# A nanobody against a Novosphingobium DUF937 protein

The target is a DUF937 domain-containing protein from an unclassified Novosphingobium, possibly a single domain of it: MDWLTTLRRSGGINALSRQLGASPADVSAAATALLPALLAGLRQAADTLGEGDAGVQSLVDVLAELGGGQLAADVMGPGPLDTAPGVLLLDRVLGPEVARRAVLVEAERSQGLALELGERVLPALAMLVGGYITARAGGSGAEGSGGLDELGGLRDTLTPDAGDSGADRI

The starting nanobody, numbered sequentially along its chain: QVQLQESGGGLVQAGGSLRLSCAGSGRITNNFMFAWFRQAPGKEREFVSSIRLSDDSTVYRDSVKGRFTIARDNAANAVYLQMNSLKPEDTAVYYCAAVNLSTREGYWGQGTQVTVSS

Predicted structure:
Amino acid sequence: MDWLTTLRRSGGINALSRQLGASPADVSAAATALLPALLAGLRQAADTLGEGDAGVQSLVDVLAELGGGQLAADVMGPGPLDTAPGVLLLDRVLGPEVARRAVLVEAERSQGLALELGERVLPALAMLVGGYITARAGGSGAEGSGGLDELGGLRDTLTPDAGDSGADRI
Amino acid sequence: QVQLQESGGGLVQAGGSLRLSCAGSGRITNNFMFAWFRQAPGKEREFVSSIRLSDDSTVYRDSVKGRFTIARDNAANAVYLQMNSLKPEDTAVYYCAAVNLSTREGYWGQGTQVTVSS
């Protein structure tokens, strides 16, 4: 799955632009710069929680505790956006504040993403992505996922370079 | 495994300067980033500056650009923060932090108080 295309098609880029007061072009560039690290963090968090689909299910359960689908609904809503759940999500998937800072510094160094823009985008982007992951698992609450095929598809979307959902379902 | 010790905090008048040091012990490689954070009373902790050890590249919060300089101490396993043109709003506990960029493991010092009087 191409996350940037998904965010554009769902209206997520425009919602982030509205919530943060930044142009859609700036938000799109920020998402492009930050999504690889965010997805890698989510995958690593899942792998830490368990092997294969069990780890992905445990990640979905963590996201559900943080708000589940409501994370994305809050970003898409009228605002003002409370990004505290996004910060908690980032603590779980990228690590402590200094590790999150390292992600932003690298995006600034390698892609020119203004540090202050990245600081504002990353928590809200995390809420949007986390909410979409929870919704795809078939639950808006703590129950988590659909069947094994759904979990295999989610695991594949977290792989860098991949958008090929469902390719490895065993 | 990595321990960080800050020093150099104190009381200074507005417009003055201080130099904070952060000494690291343990296995610190070029794959680390060091950073300074600060926390004023009643406020959230905020990023101030960072230095990546692999290439000495630095980043600064906008509010301190041109006034603060982060650098590594070539003779020691340490970084420092030179703070010039200090303002009362710079008053905070300053924390040294480091992260292993390969493992995402982070380390914190205990903090040092900086107080800027008007």

Every structure and every effect on binding here is a computational prediction, and none is measured.

## CDR2 and the base of CDR3

Step 1. Grafting Asp55Gln (CDR2) and Val99Trp (CDR3) onto the starting design, the first incumbent, greatly loosens its predicted grip. The binder's Val99 lies against the target's Val98 and Ala99, while Asp55 only grazes the target's Arg109. The variant has no reliable pose. Tryptophan may be too large for the space valine fills, but the two substitutions cannot be separated.

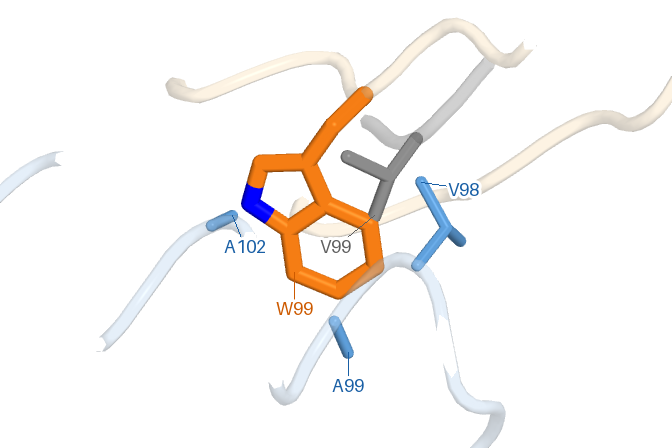
Val99Trp beside target Val98, Ala99 and Ala102, with the old side chain gray, the new one orange and target residues blue. In every panel, a dashed line is a polar contact in that particular model; a bond that most other predictions lack is treated as absent in the text.

Step 2. The predicted effect of Arg52Phe, in CDR2, is about neutral. The binder's Arg52 forms a salt bridge with the target's Glu106 but also sits near the like charge of Arg109. Phenylalanine removes both attraction and repulsion, and rests on target Val105, Glu106 and Arg109. The gains and losses appear to cancel, and the incumbent stays.

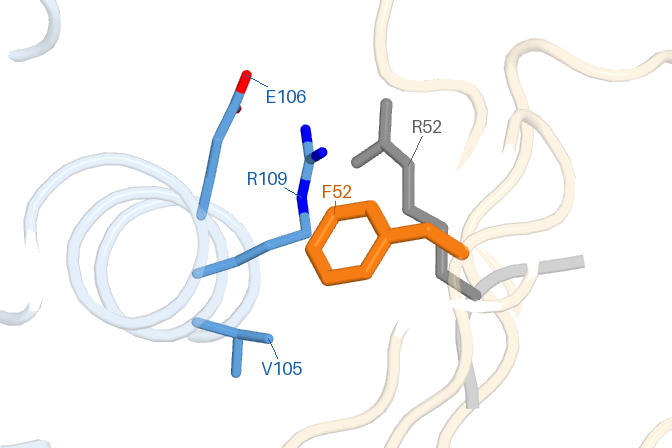
Arg52Phe with target Val105, Glu106 and Arg109.

Step 3. Arg52Phe with Asn100Asp yields a binder expected to grip about as firmly as the incumbent. Phe52 again gives up the salt bridge, this time lying against target Val105 and Arg109, and the binder's Ser57 gains a hydrogen bond to Arg109. Position 100, in CDR3, makes no lasting contact as either residue, which may explain why the added charge matters little. Neither substitution is kept.

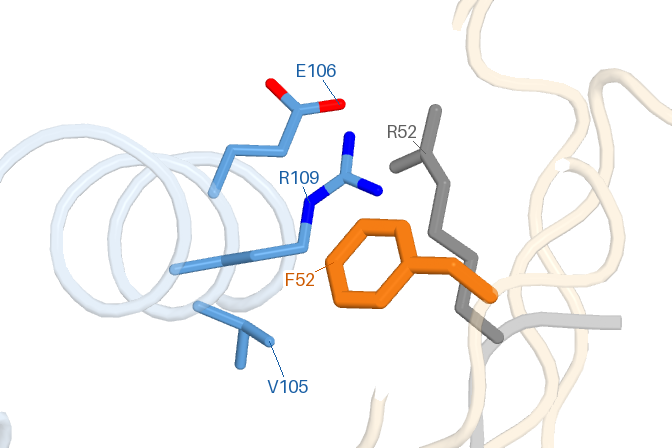
Arg52Phe, from the variant with Asn100Asp, near target Val105, Glu106 and Arg109.

## Along CDR3

Step 4. Relative to the incumbent, Val99Ala makes the predicted interaction weaker. Alanine still reaches the target's Val98 and Ala99, but with two fewer methyl groups it probably covers this hydrophobic patch less completely. Valine stays.

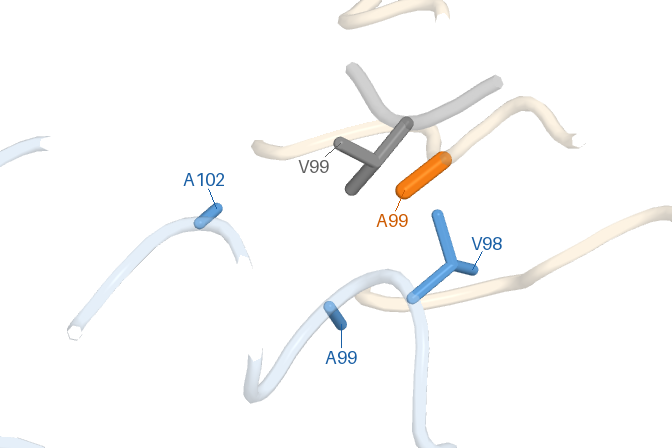
Val99Ala with target Val98, Ala99 and Ala102.

Step 5. In the variant with Leu101Ser and Arg104Leu, the modelled interaction is severely weakened. Both CDR3 residues make only light contact in the incumbent, Leu101 with the target's Ala102 and Arg104 with its Leu94, Pro96 and Ala99. The variant cannot be placed with confidence, and this pair alone does not show which change is responsible.

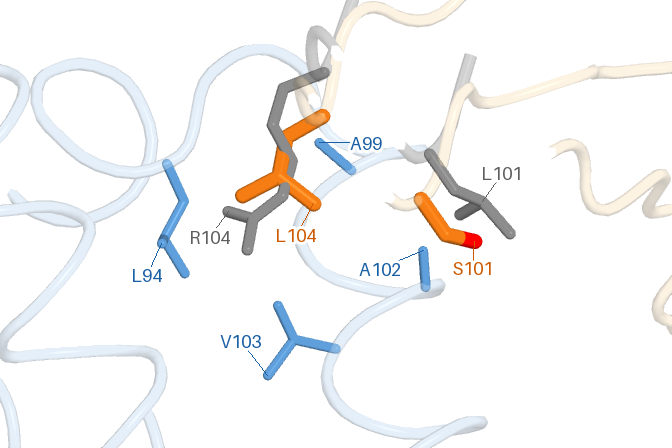
Arg104Leu and Leu101Ser with target Leu94, Ala99, Ala102 and Val103.

Step 6. Following Leu101Thr, the nanobody is expected to bind less tightly than the incumbent. Threonine brushes the target's Ala102 just as leucine does, so the contacts do not explain the loss. A polar, β-branched side chain may suit the loop's shape less well.

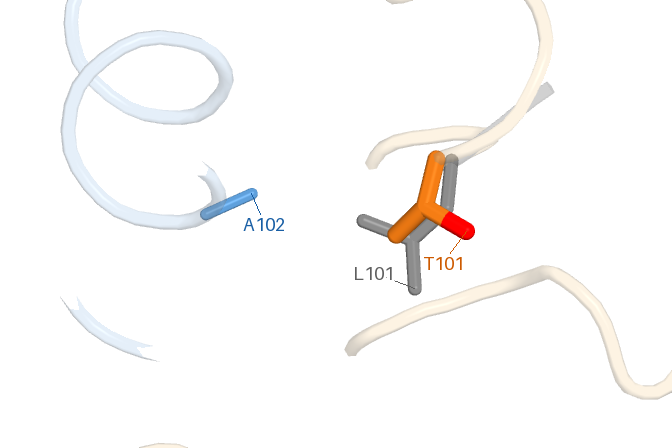
Leu101Thr next to target Ala102.

Step 7. Grafting Ala97Gly and Arg104Leu onto the incumbent sharply loosens its computed grip. The binder's Ala97, at the start of CDR3, touches the target's Val98, and glycine removes that methyl group while freeing the backbone. No dependable pose emerges. Arg104Leu is shared with step 5, so suspicion falls on it.

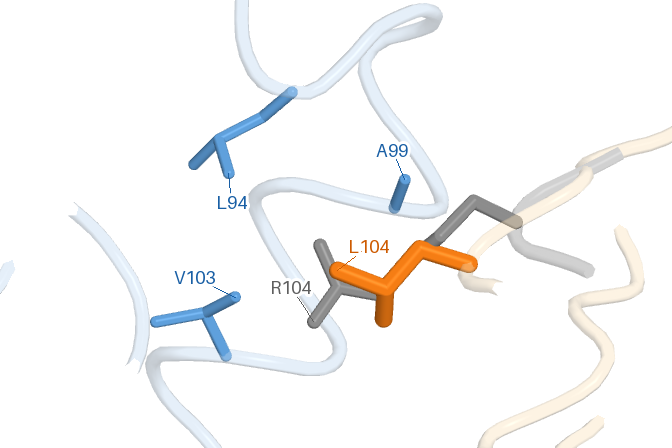
Arg104Leu, from the variant with Ala97Gly, near target Leu94, Ala99 and Val103.

Step 8. The predicted effect of Arg104Leu alone is strongly detrimental. The pose again becomes uncertain, so this substitution is enough to account for steps 5 and 7. Leucine might seem a good match for the target's nonpolar Leu94, Pro96 and Ala99, and arginine's faint contacts with them do not explain its importance. Its reach, charge or hydrogen bonding may help position the loop.

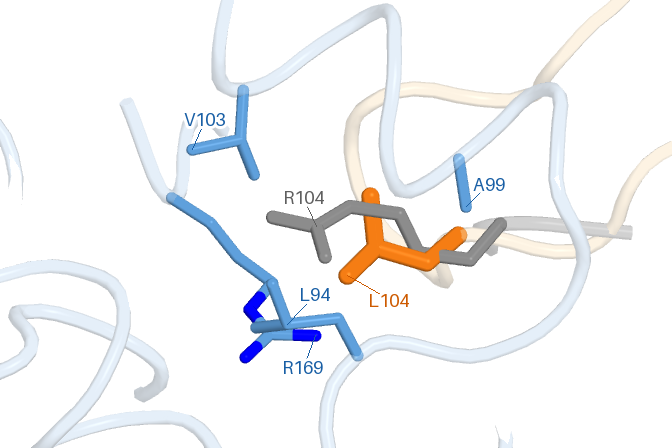
Arg104Leu with target Leu94, Ala99, Val103 and Arg169.

Step 9. Val59Pro with Arg104Leu yields a binder predicted to grip far less firmly than the incumbent. The binder's Val59, in CDR2, normally sits against the target's Val105 and Leu115, but this variant has no trustworthy pose. Proline could distort the strand, though Arg104Leu is so damaging by itself that the effect of Val59Pro cannot be read.

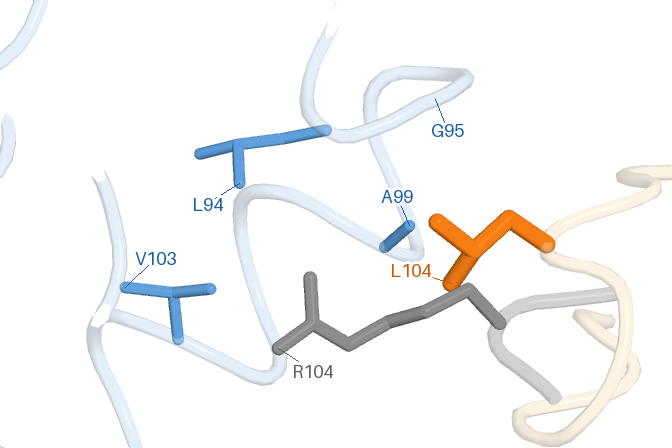
Arg104Leu, from the variant with Val59Pro, near target Leu94, Gly95, Ala99 and Val103.

## The CDR2 strands and the end of CDR3

Step 10. Relative to the incumbent, Arg52Lys with Val59Leu makes the modelled interaction weaker. Lys52 keeps the salt bridge to the target's Glu106 and avoids the close approach to Arg109. Leu59 still meets target Val105 but exchanges Leu115 for Glu108. Trading a hydrophobic partner for a charged one may be the cost, although neither substitution is tested alone.

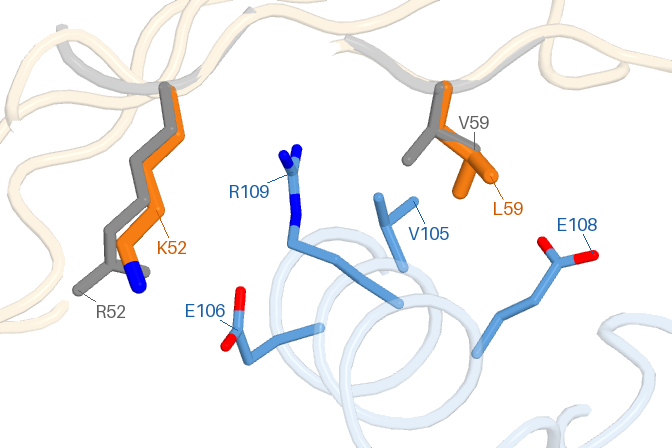
Val59Leu and Arg52Lys with target Val105, Glu106, Glu108 and Arg109, the old binder laid onto the new pose.

Step 11. In the Arg104Val variant, the predicted interaction is greatly weakened. The light contacts with target Leu94, Pro96 and Ala99 give way to an unresolved pose, as with leucine. Aliphatic side chains of different sizes now fare alike, which suggests that the position needs arginine's length or polar tip.

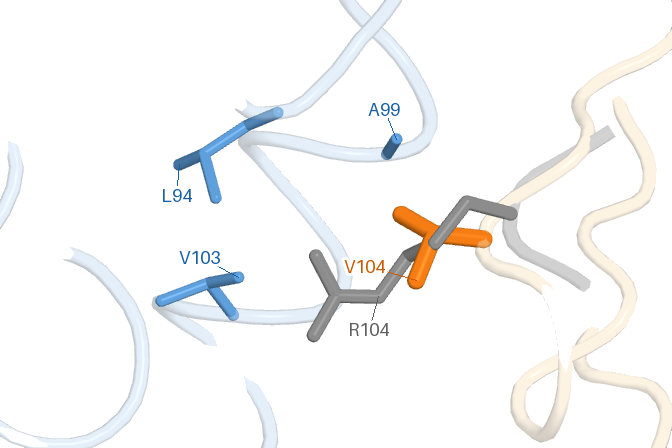
Arg104Val with target Leu94, Ala99 and Val103.

Step 12. Following Gly106Pro, the nanobody is expected to bind about as tightly as the incumbent. Gly106, late in CDR3, skims the target's Pro96 and Val98, whereas proline settles against Pro96. The ring seems to be tolerated without adding much. The starting design remains the incumbent.

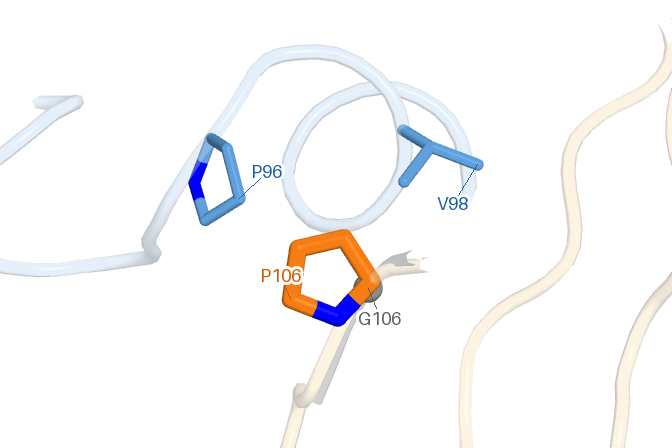
Gly106Pro with target Pro96 and Val98.

## CDR1 and its neighboring loops

Step 13. Grafting Ala35Leu (CDR1) and Ser57His (CDR2) onto the incumbent improves its predicted grip. The binder's Ala35 has no consistent partner, but leucine reaches the target's Val98 and Arg101, while the binder's Ala97 loses its contact with Val98. Ser57 only grazes the target's Arg109, whereas histidine lies against it and hydrogen bonds to Glu108.

Both changes look useful, since leucine plausibly fills a nonpolar gap and histidine offers a flat ring with polar edges. The credit cannot be divided between them. Both are carried forward in the new incumbent.

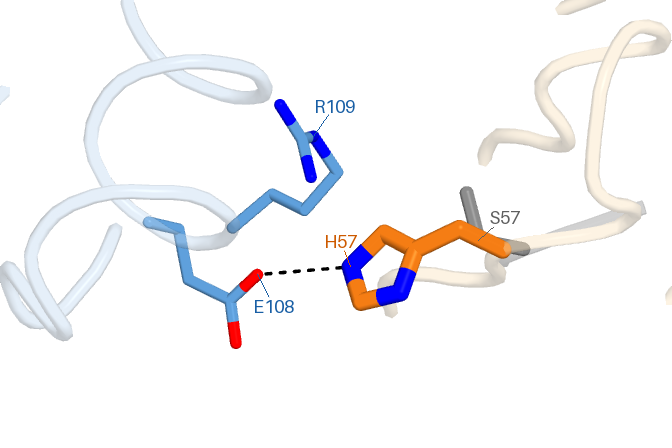
Ser57His with target Glu108 and Arg109.

Step 14. The predicted effect of Leu35Phe with Leu101Phe is detrimental. Phe35 keeps contact with the target's Arg101 but shifts from Val98 to Ala102. In the binder's framework, Phe37 loses target Glu97 and Phe47 loses target Arg101. The binder's Phe101 still brushes Ala102 but no longer reaches Ile170. A ring at 35 may crowd the framework contacts, though the change at 101 could also contribute. Both leucines stay.

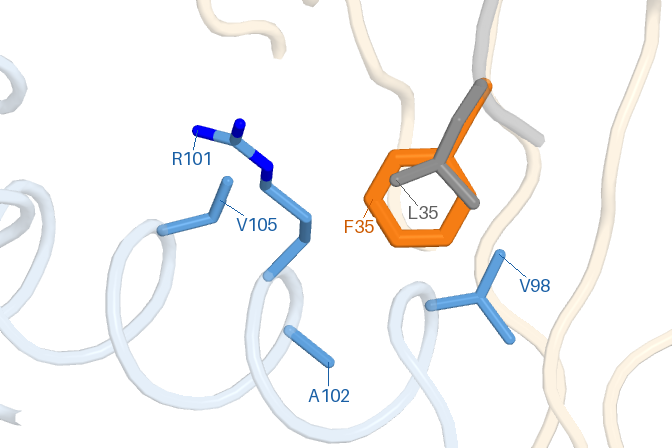
Leu35Phe with target Val98, Arg101, Ala102 and Val105.

Step 15. Arg52Leu with His57Ser yields a binder expected to grip less firmly than the incumbent. Leu52 gives up arginine's salt bridge to the target's Glu106 and only skims Arg109. Ser57 still contacts Arg109 but lacks histidine's hydrogen bond to Glu108. Losing these polar links with little new packing probably outweighs the relief of charge repulsion, and either substitution could be responsible.

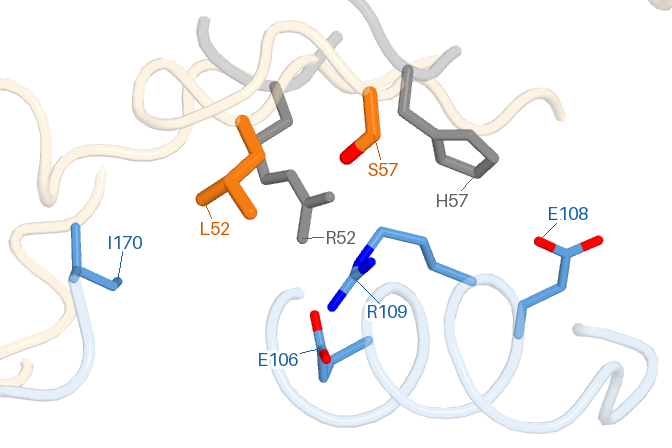
Arg52Leu and His57Ser with target Glu106, Glu108, Arg109 and Ile170.

Step 16. Relative to the incumbent, Arg52Tyr makes the predicted interaction stronger. The salt bridge to the target's Glu106 goes, as does the repulsion with Arg109. Tyrosine lies across target Val105, Glu106 and Arg109, and the binder's Asp55 gains a salt bridge to Arg109. Removing the neighboring positive charge may free Arg109 for this pairing.

Phenylalanine touches the same residues in step 2 without a gain, but that design lacks Leu35 and His57, so the difference cannot be assigned to tyrosine's hydroxyl. Arg52Tyr is kept.

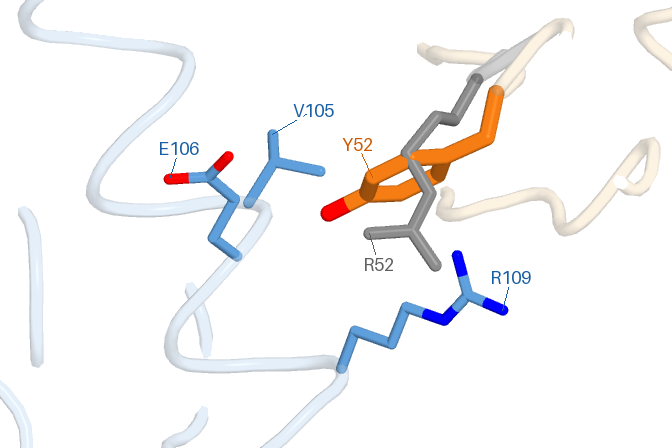
Arg52Tyr with target Val105, Glu106 and Arg109.

## The complete interface

The best design overall carries Ala35Leu, Arg52Tyr and Ser57His. It is predicted to bind far better than the starting nanobody, with moderate confidence in the modelled interface.

Its sequence: QVQLQESGGGLVQAGGSLRLSCAGSGRITNNFMFLWFRQAPGKEREFVSSIYLSDDHTVYRDSVKGRFTIARDNAANAVYLQMNSLKPEDTAVYYCAAVNLSTREGYWGQGTQVTVSS

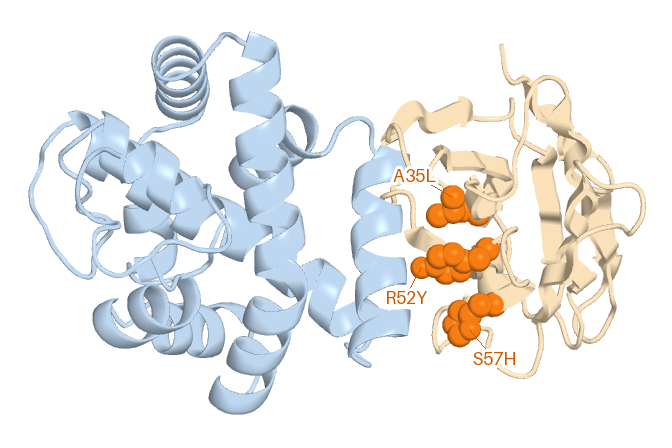
The whole final complex, with the target pale blue, the binder pale orange and the side chains that differ from the start as orange spheres.

## What the predictions favor against this target

The site is mostly helical, with a hydrophobic middle and charged edges. In the middle, the predictions favor medium-sized nonpolar side chains. The binder's Leu35 and Val99 cover target Val98, Met33 covers Ala102 and Val105, and Val59 meets Val105, Glu108 and Leu115. The framework adds aromatic packing, with Phe37 on target Arg101, Phe47 on Val105 and Leu115, and Trp108 on Glu97 and Val98.

Around the target's Arg109, the favored arrangement is tyrosine at binder position 52, histidine at 57 and aspartate at 55. Both rings lie against Arg109 and Asp55 pairs with its charge, although the His57 hydrogen bond to Glu108 is absent from the final model. The acidic edges are met by binder arginines, Arg45 at target Glu97 and Arg61 at Glu116 and Glu119. The binder's Asp62 remains near the like charge of Glu116. None of these framework positions is varied, so their roles rest on the model alone.

The strongest preference is for keeping the binder's Arg104, which in the final model lies against target Leu94 and hydrogen bonds to the backbone of Val93. The predictions argue against leucine or valine there, alanine at 99 and threonine at 101. Extra bulk at 35, 59 or 99 also accompanies predicted losses when it replaces leucine or valine, but only in paired substitutions, so that warning is less certain.